# Side-chain substitutions in a minibinder against PCNA-interacting partner

The target was PCNA-interacting partner from Annelida, possibly a single domain of the protein.

Target sequence: LKLYAEQLILSYLELLVNSRNELSLATVINVPDRDIDHQSFTHIKHEAAKRNLSIYQTILSFITRIRLGGKSYAPPSDNPLTNHIKGLSEFVDVLNKLHSILEE

Starting minibinder sequence: QKRARYGAVYEVERNSKGDRVLFMDFYKRLKSGNWRLAAVIMFNVETGESKAQEAELKKNFTEEEIKILKKEFEKAKKKVLAQ

All structures and binding effects described here were computed, and none was measured.

## The rim of the interface and the target's Ser19 loop

The first step combined K28L and Q53N, and the variant was predicted to bind about as strongly as the starting design, which remained the baseline. Binder position 28 had no persistent contact as either lysine or leucine, and the amide at position 53 only grazed the target's Thr64 and Leu68 at either length. Neither side chain appeared to contribute much.

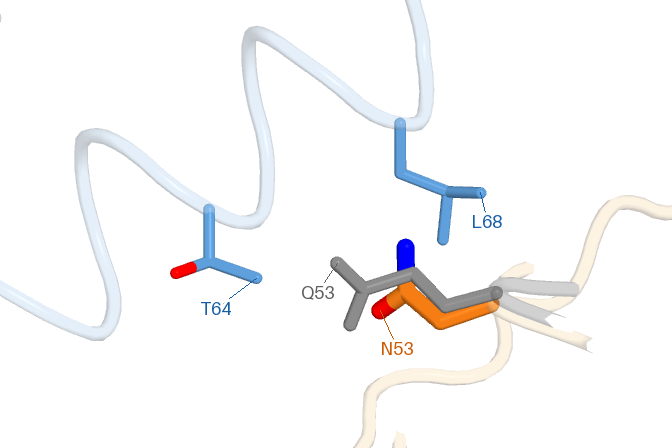
Q53N beside the target's Thr64 and Leu68, with the old side chain in gray, the new one in orange and target residues in blue. In every panel, a dashed line is a polar contact in that particular model; the text follows the consensus of the predictions, so the two can differ.

For K2P with N34D, the model expected binding to rise, and the pair entered the baseline. The binder's Asn34, on its third strand, had formed a hydrogen bond with the backbone of the target's Val17. Asp34 instead engaged both the backbone and the side chain of the target's Ser19, an arrangement well suited to a carboxylate. The binder's Tyr27 also came to rest against the target's Gln57. Loop position 2 stayed clear of the target, making Asp34 the likelier cause, although it was not tested alone.

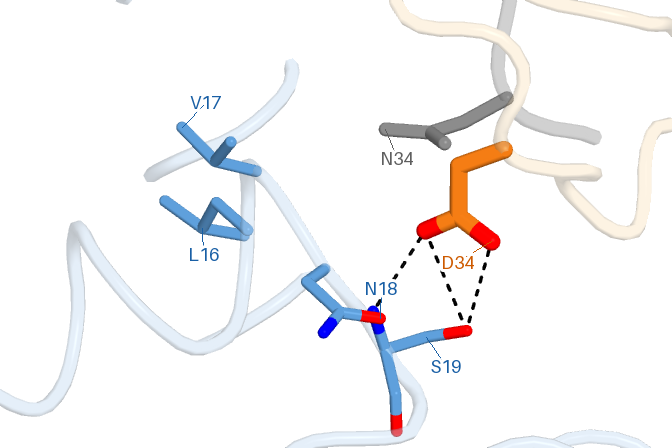
N34D with the target's Leu16, Val17, Asn18 and Ser19.

## The target's Arg65 patch and the helix face around Leu60

Together, F23E and D25Y were predicted to destabilize the complex severely and were discarded. On the binder's second strand, Phe23 had packed against the target's Arg65 and Tyr73, whereas Glu23 formed a salt bridge with Arg65 and left Tyr73. The binder's Asp25 had hydrogen-bonded to the target's Ser61 and paired with Arg65, but Tyr25 merely leaned on Ser61. The binder's Glu11 also lost its salt bridges to the target's Arg51 and Arg65. The new ion pair evidently could not replace the disrupted network.

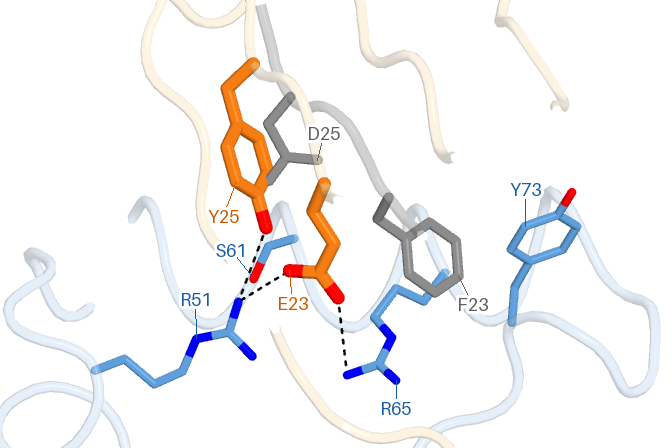
F23E and D25Y with the target's Arg51, Ser61, Arg65 and Tyr73.

In the variant carrying D34S and L37F, predicted binding was much weaker than in the baseline, and neither substitution was kept. The binder's Ser34 lost the hydrogen bonds to the target's Ser19 and only brushed Val17. Further along the third strand, Leu37 had lain against the target's Leu60 and Thr64. Phe37 reached Ser61 as well, but the backbone hydrogen bond from the binder's Trp35 to the target's Gln57 disappeared. Either change could have contributed.

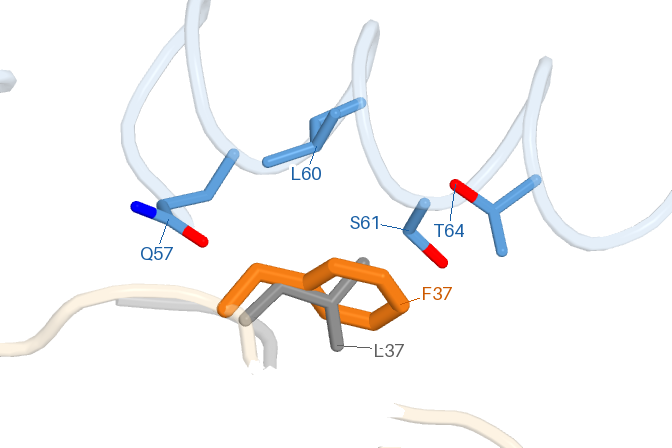
L37F with the target's Gln57, Leu60, Ser61 and Thr64.

When L37F was paired with K51A, the model expected binding to fall, and the baseline stood. The binder's Phe37 again covered the target's Leu60, Ser61 and Thr64, now with a backbone hydrogen bond to Gln57. On the binder's fourth strand, Ala51 still touched the target's Leu68 but could not reproduce the lysine's hydrogen bonds to the backbone of Leu68 and Gly69. The backbone link between the binder's Ser16 and the target's Ala74 was also lost. The milder decline suggested that D34S had been costly in the preceding step.

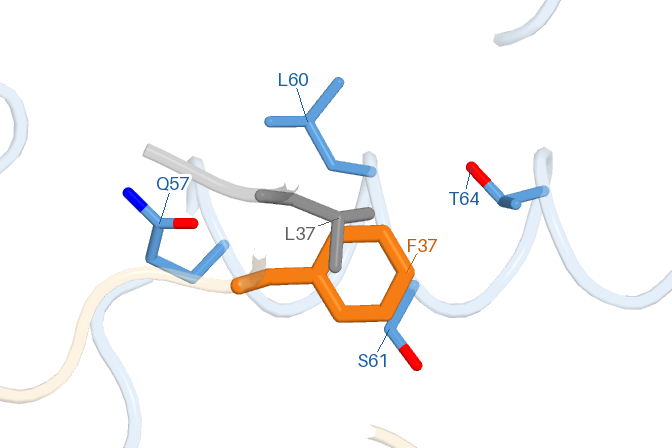
L37F, made here alongside K51A, with the target's Gln57, Leu60, Ser61 and Thr64.

L37P alone was predicted to destabilize the complex and was not adopted. The binder's Pro37 retained the contact with the target's Leu60 but no longer reached Thr64, and the backbone hydrogen bond from the binder's Trp35 to the target's Gln57 was lost. Proline is compact and constrains a strand's backbone, which could account for both losses.

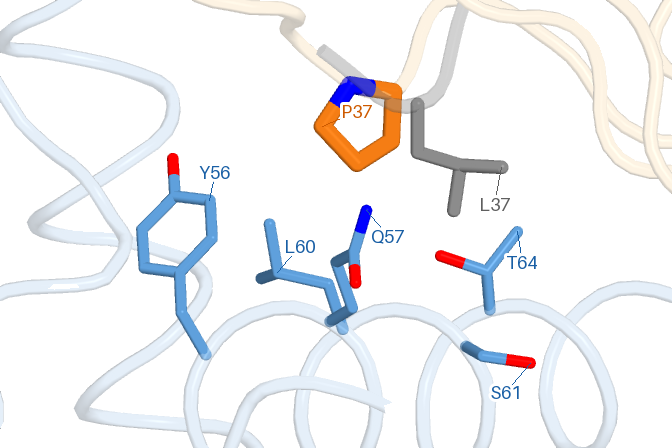
L37P with the target's Tyr56, Gln57, Leu60, Ser61 and Thr64.

In the F23E variant, the predicted bond with the target was weaker than in the baseline, which was retained. The binder's Glu23 again exchanged packing on the target's Tyr73 for a salt bridge with Arg65, while the binder's Met42 gained contact with both. Arg65 already had acidic partners, so another carboxylate may have gained too little to offset its removal from water. The larger decline in the double variant implied a further cost from D25Y.

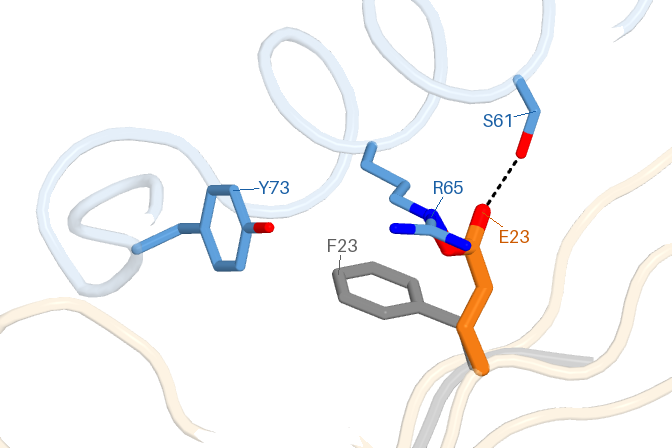
F23E with the target's Ser61, Arg65 and Tyr73.

For L37R with I41W, the model expected binding to fall sharply, and the pair was discarded. The binder's Leu37 had rested on the target's Leu60 and Thr64, and its Ile41 had only skimmed Leu68. The variant could not be placed reliably on the target, so its contacts offered no explanation. A charge on a largely nonpolar patch and the bulk of tryptophan were both plausible liabilities.

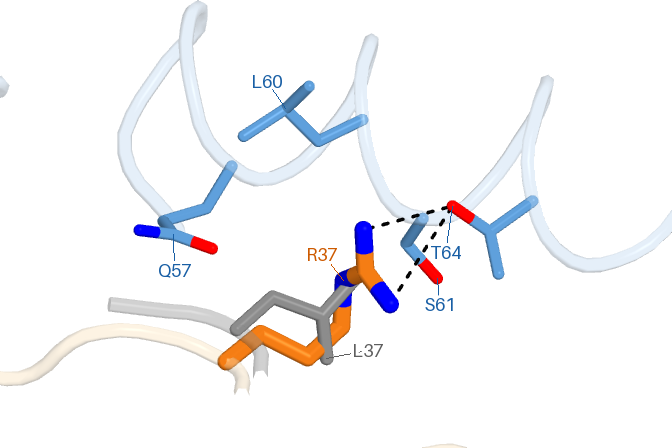
L37R with the target's Gln57, Leu60, Ser61 and Thr64.

## Outlying contacts and the surface around the target's Tyr73

R36Q was predicted to leave the stability of the complex essentially unchanged and was not carried forward. The binder's Arg36 had packed on the target's His99 and formed a salt bridge with Glu103, whereas Gln36 only grazed Gln57. The binder's Tyr27 and Trp35 gained packing on the target's Leu53. Either this compensated, or the salt bridge had been worth little, as is common for exposed ion pairs.

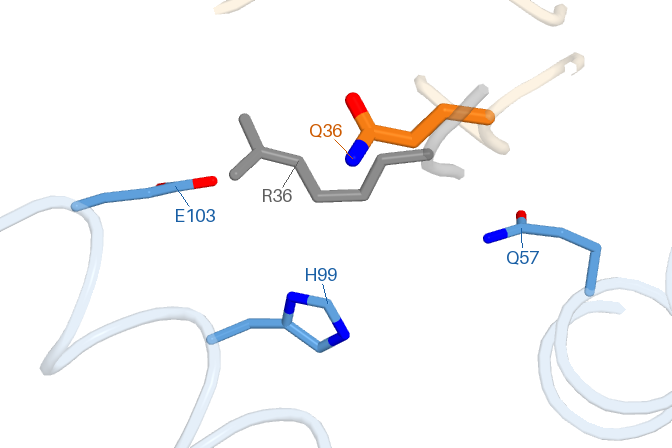
R36Q with the target's Gln57, His99 and Glu103.

In the R14L variant, predicted binding was about as strong as in the baseline, which stayed in place. On the binder's first strand, arginine and leucine alike made only marginal contact with the target's Pro76. The salt bridge from the binder's Arg36 to the target's Glu103 also lapsed, again without evident cost.

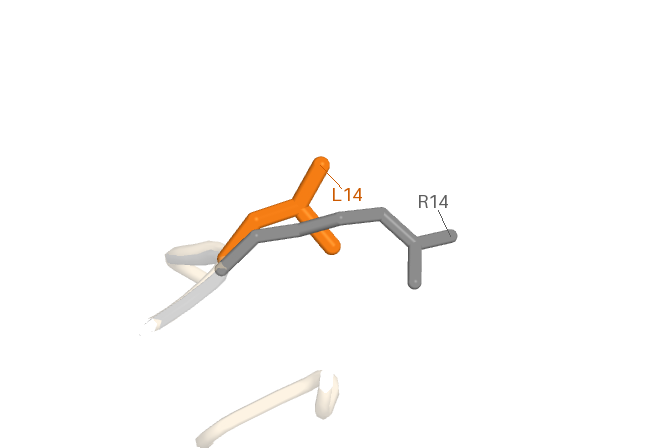
R14L, with no target residue close enough to be drawn.

For F23W, the model expected binding to hold, and the baseline kept its phenylalanine. The binder's Trp23 packed on the target's Arg65 and Tyr73 just as Phe23 had. The site apparently had room for a larger ring without rewarding it.

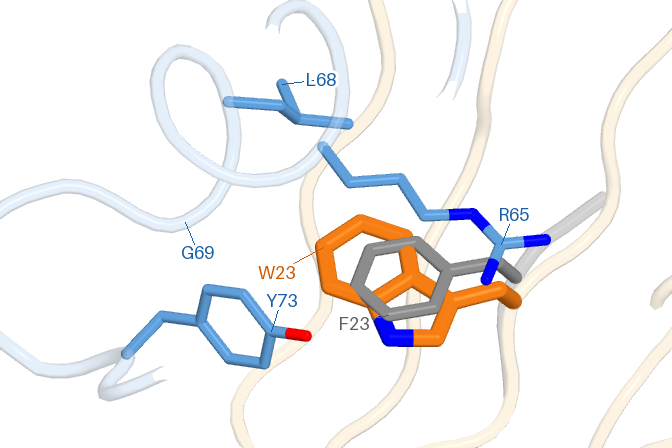
F23W with the target's Arg65, Leu68, Gly69 and Tyr73.

S16D with F23A was predicted to leave the complex about as stable as before, and neither was adopted. In the binder's loop, Asp16 touched the target's Ala74 but lacked the backbone hydrogen bond that Ser16 had made. The binder's Ala23 kept contact with the target's Arg65 and lost Tyr73, while the binder's Met42 packed on both. Unless Asp16 masked a loss, the ring was dispensable, suggesting that F23E had suffered more from its charge than from the missing aromatic contact.

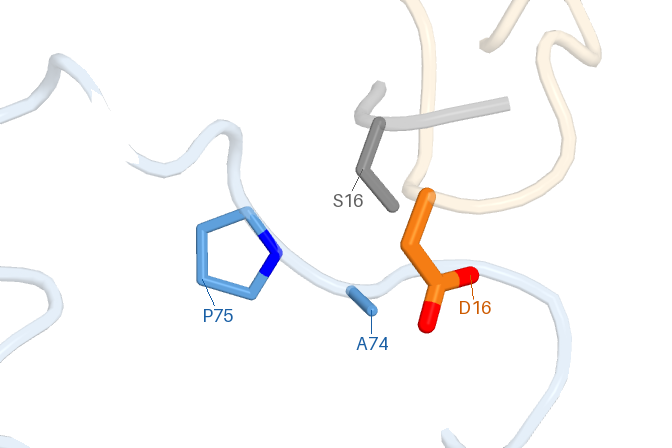
S16D with the target's Ala74 and Pro75.

In the variant combining F23M and D34T, predicted binding was far weaker than in the baseline, and both were rejected. The binder's Met23 preserved the packing on the target's Arg65 and Tyr73, although the binder's Asn15 lost touch with Tyr73. The binder's Thr34 abandoned the target's Ser19 for the backbone of Val17. Since position 23 had tolerated other uncharged residues, the loss of Asp34 was the more probable cause.

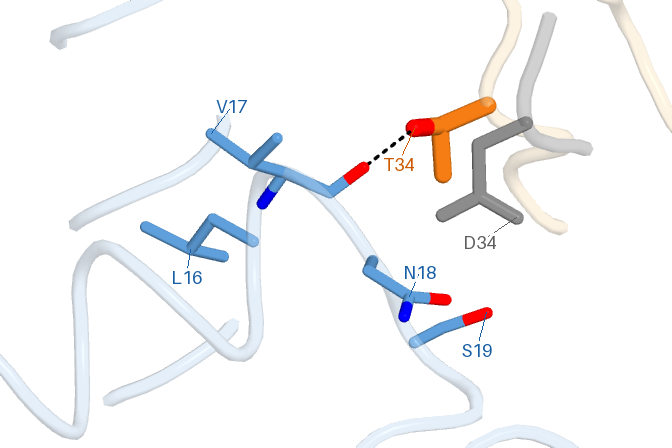
D34T with the target's Leu16, Val17, Asn18 and Ser19.

## The binder's strands and the target's Ala74 and Ser19 loops

For N15D with L37P, the model expected binding to rise, and this variant became the baseline. On the binder's first strand, Asp15 kept the asparagine's packing on the target's Tyr73 and added a hydrogen bond to the backbone of Ala74. Nearby, the binder's Ser16 gained a further hydrogen bond to that backbone, and its Glu13 packed on the target's Tyr73 and Pro76 while releasing Arg65. The binder's Pro37 again touched only the target's Leu60. Because L37P alone had been unfavorable on the same baseline, the gain was attributable to N15D, at least in the presence of proline, and probably arose from a closer fit to this target loop.

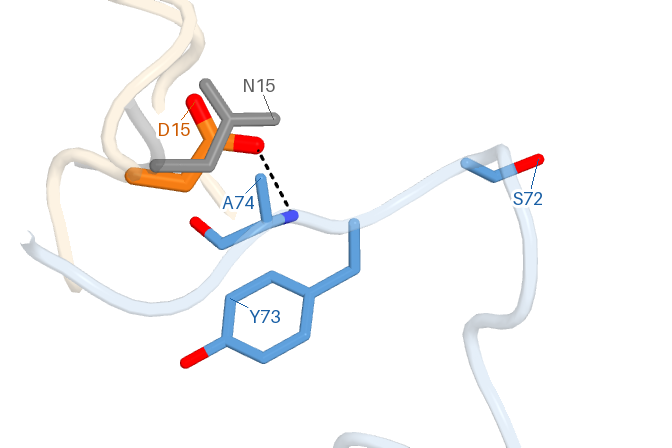
N15D with the target's Ser72, Tyr73 and Ala74.

M24A was predicted to stabilize the complex and was added to the baseline. Neither methionine nor alanine at this position on the binder's second strand had a lasting contact with the target. The binder's Pro37 gained packing on the target's Tyr56, but several polar contacts vanished, including the hydrogen bond from the binder's Asp15 to the target's Ala74. The contacts did not explain the gain, which may have reflected an adjustment within the binder's sheet.

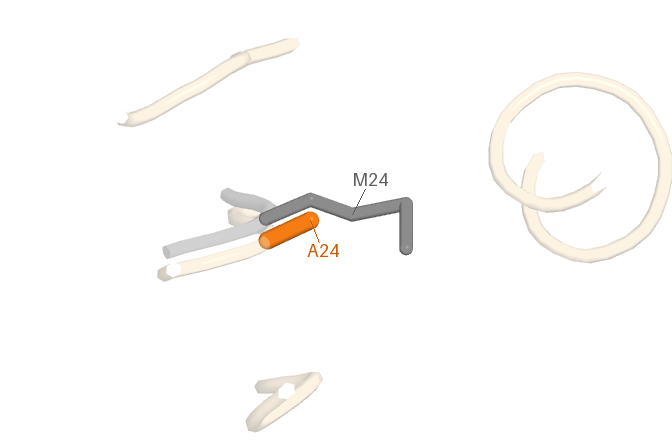
M24A, with no target residue close enough to be drawn.

In the variant carrying D15E and D34E, predicted binding was weaker than in the baseline, and both aspartates were retained. The binder's Glu15 still packed on the target's Tyr73, and its Glu34 kept the hydrogen bonds to the target's Ser19 while also touching Asn18. The binder's Ser16, however, lost a hydrogen bond to the backbone of the target's Ala74. With charge conserved, the extra length and flexibility at one or both sites was the likely cost.

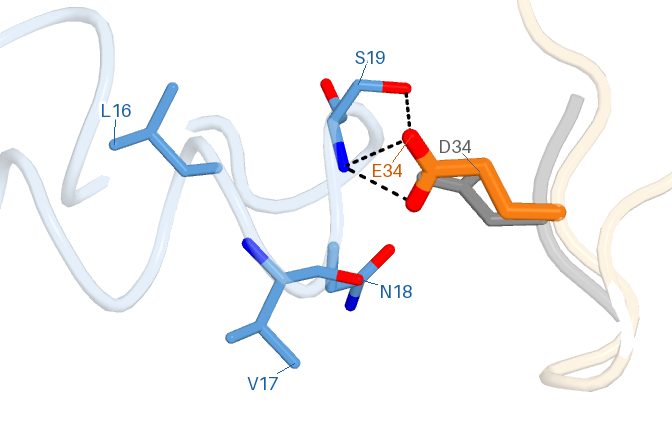
D34E with the target's Leu16, Val17, Asn18 and Ser19.

For D34Y with A52Q, the model expected binding to fall steeply, and the pair was discarded. The binder's Tyr34 lay against the target's Asn18 without the hydrogen bonds to Ser19, and the binder's Pro37 lost contact with the target's Tyr56. Binder position 52 only skirted the target's Leu68 as either alanine or glutamine, so the missing carboxylate was again the likelier cause.

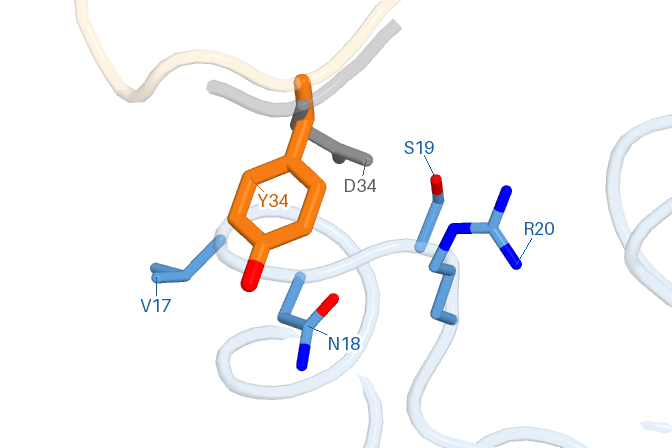
D34Y with the target's Val17, Asn18, Ser19 and Arg20.

## The interface as a whole

The best design carried K2P, N15D, M24A, N34D and L37P. It was predicted to bind far better than the starting design, and its interface was modelled with confidence.

Final minibinder sequence: QPRARYGAVYEVERDSKGDRVLFADFYKRLKSGDWRPAAVIMFNVETGESKAQEAELKKNFTEEEIKILKKEFEKAKKKVLAQ

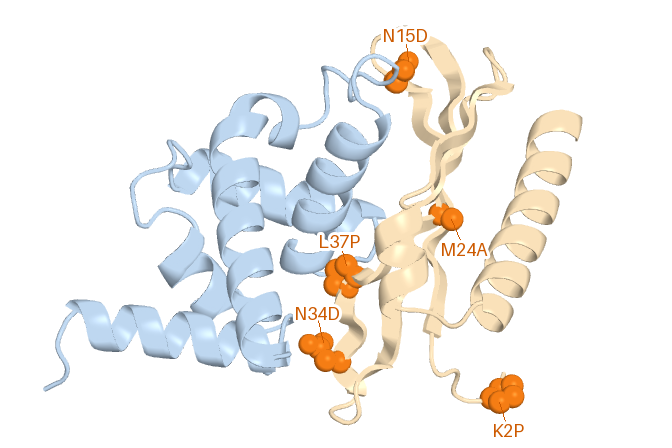
The final complex, with the target in pale blue, the binder in pale orange and the side chains that differ from the start as orange spheres.

The predictions favored short acidic side chains against two target loops: binder Asp34 at Ser19, and binder Asp15 beside Tyr73 and Ala74. Every variant that replaced Asp34 fared worse, whether with serine, threonine, tyrosine or glutamate, although each carried a second substitution. In the center, they favored keeping the binder's Asp25 against the target's Ser61 and Arg65, with an uncharged residue rather than glutamate at binder position 23.

On the target's helix face, the favored designs placed leucine or proline at binder position 37 against Leu60, though proline was unfavorable alone and entered only with Asp15. Variants with phenylalanine or arginine there fared worse, always alongside another change. The binder's Val40, Met42 and Lys51 covered the target's Leu68, and its Glu11 paired with the target's Arg51 and Arg65, but none was tested alone. Away from the interface, the predictions preferred alanine to methionine at binder position 24, and they were largely indifferent to the changes tried at binder positions 14, 28, 36 and 53.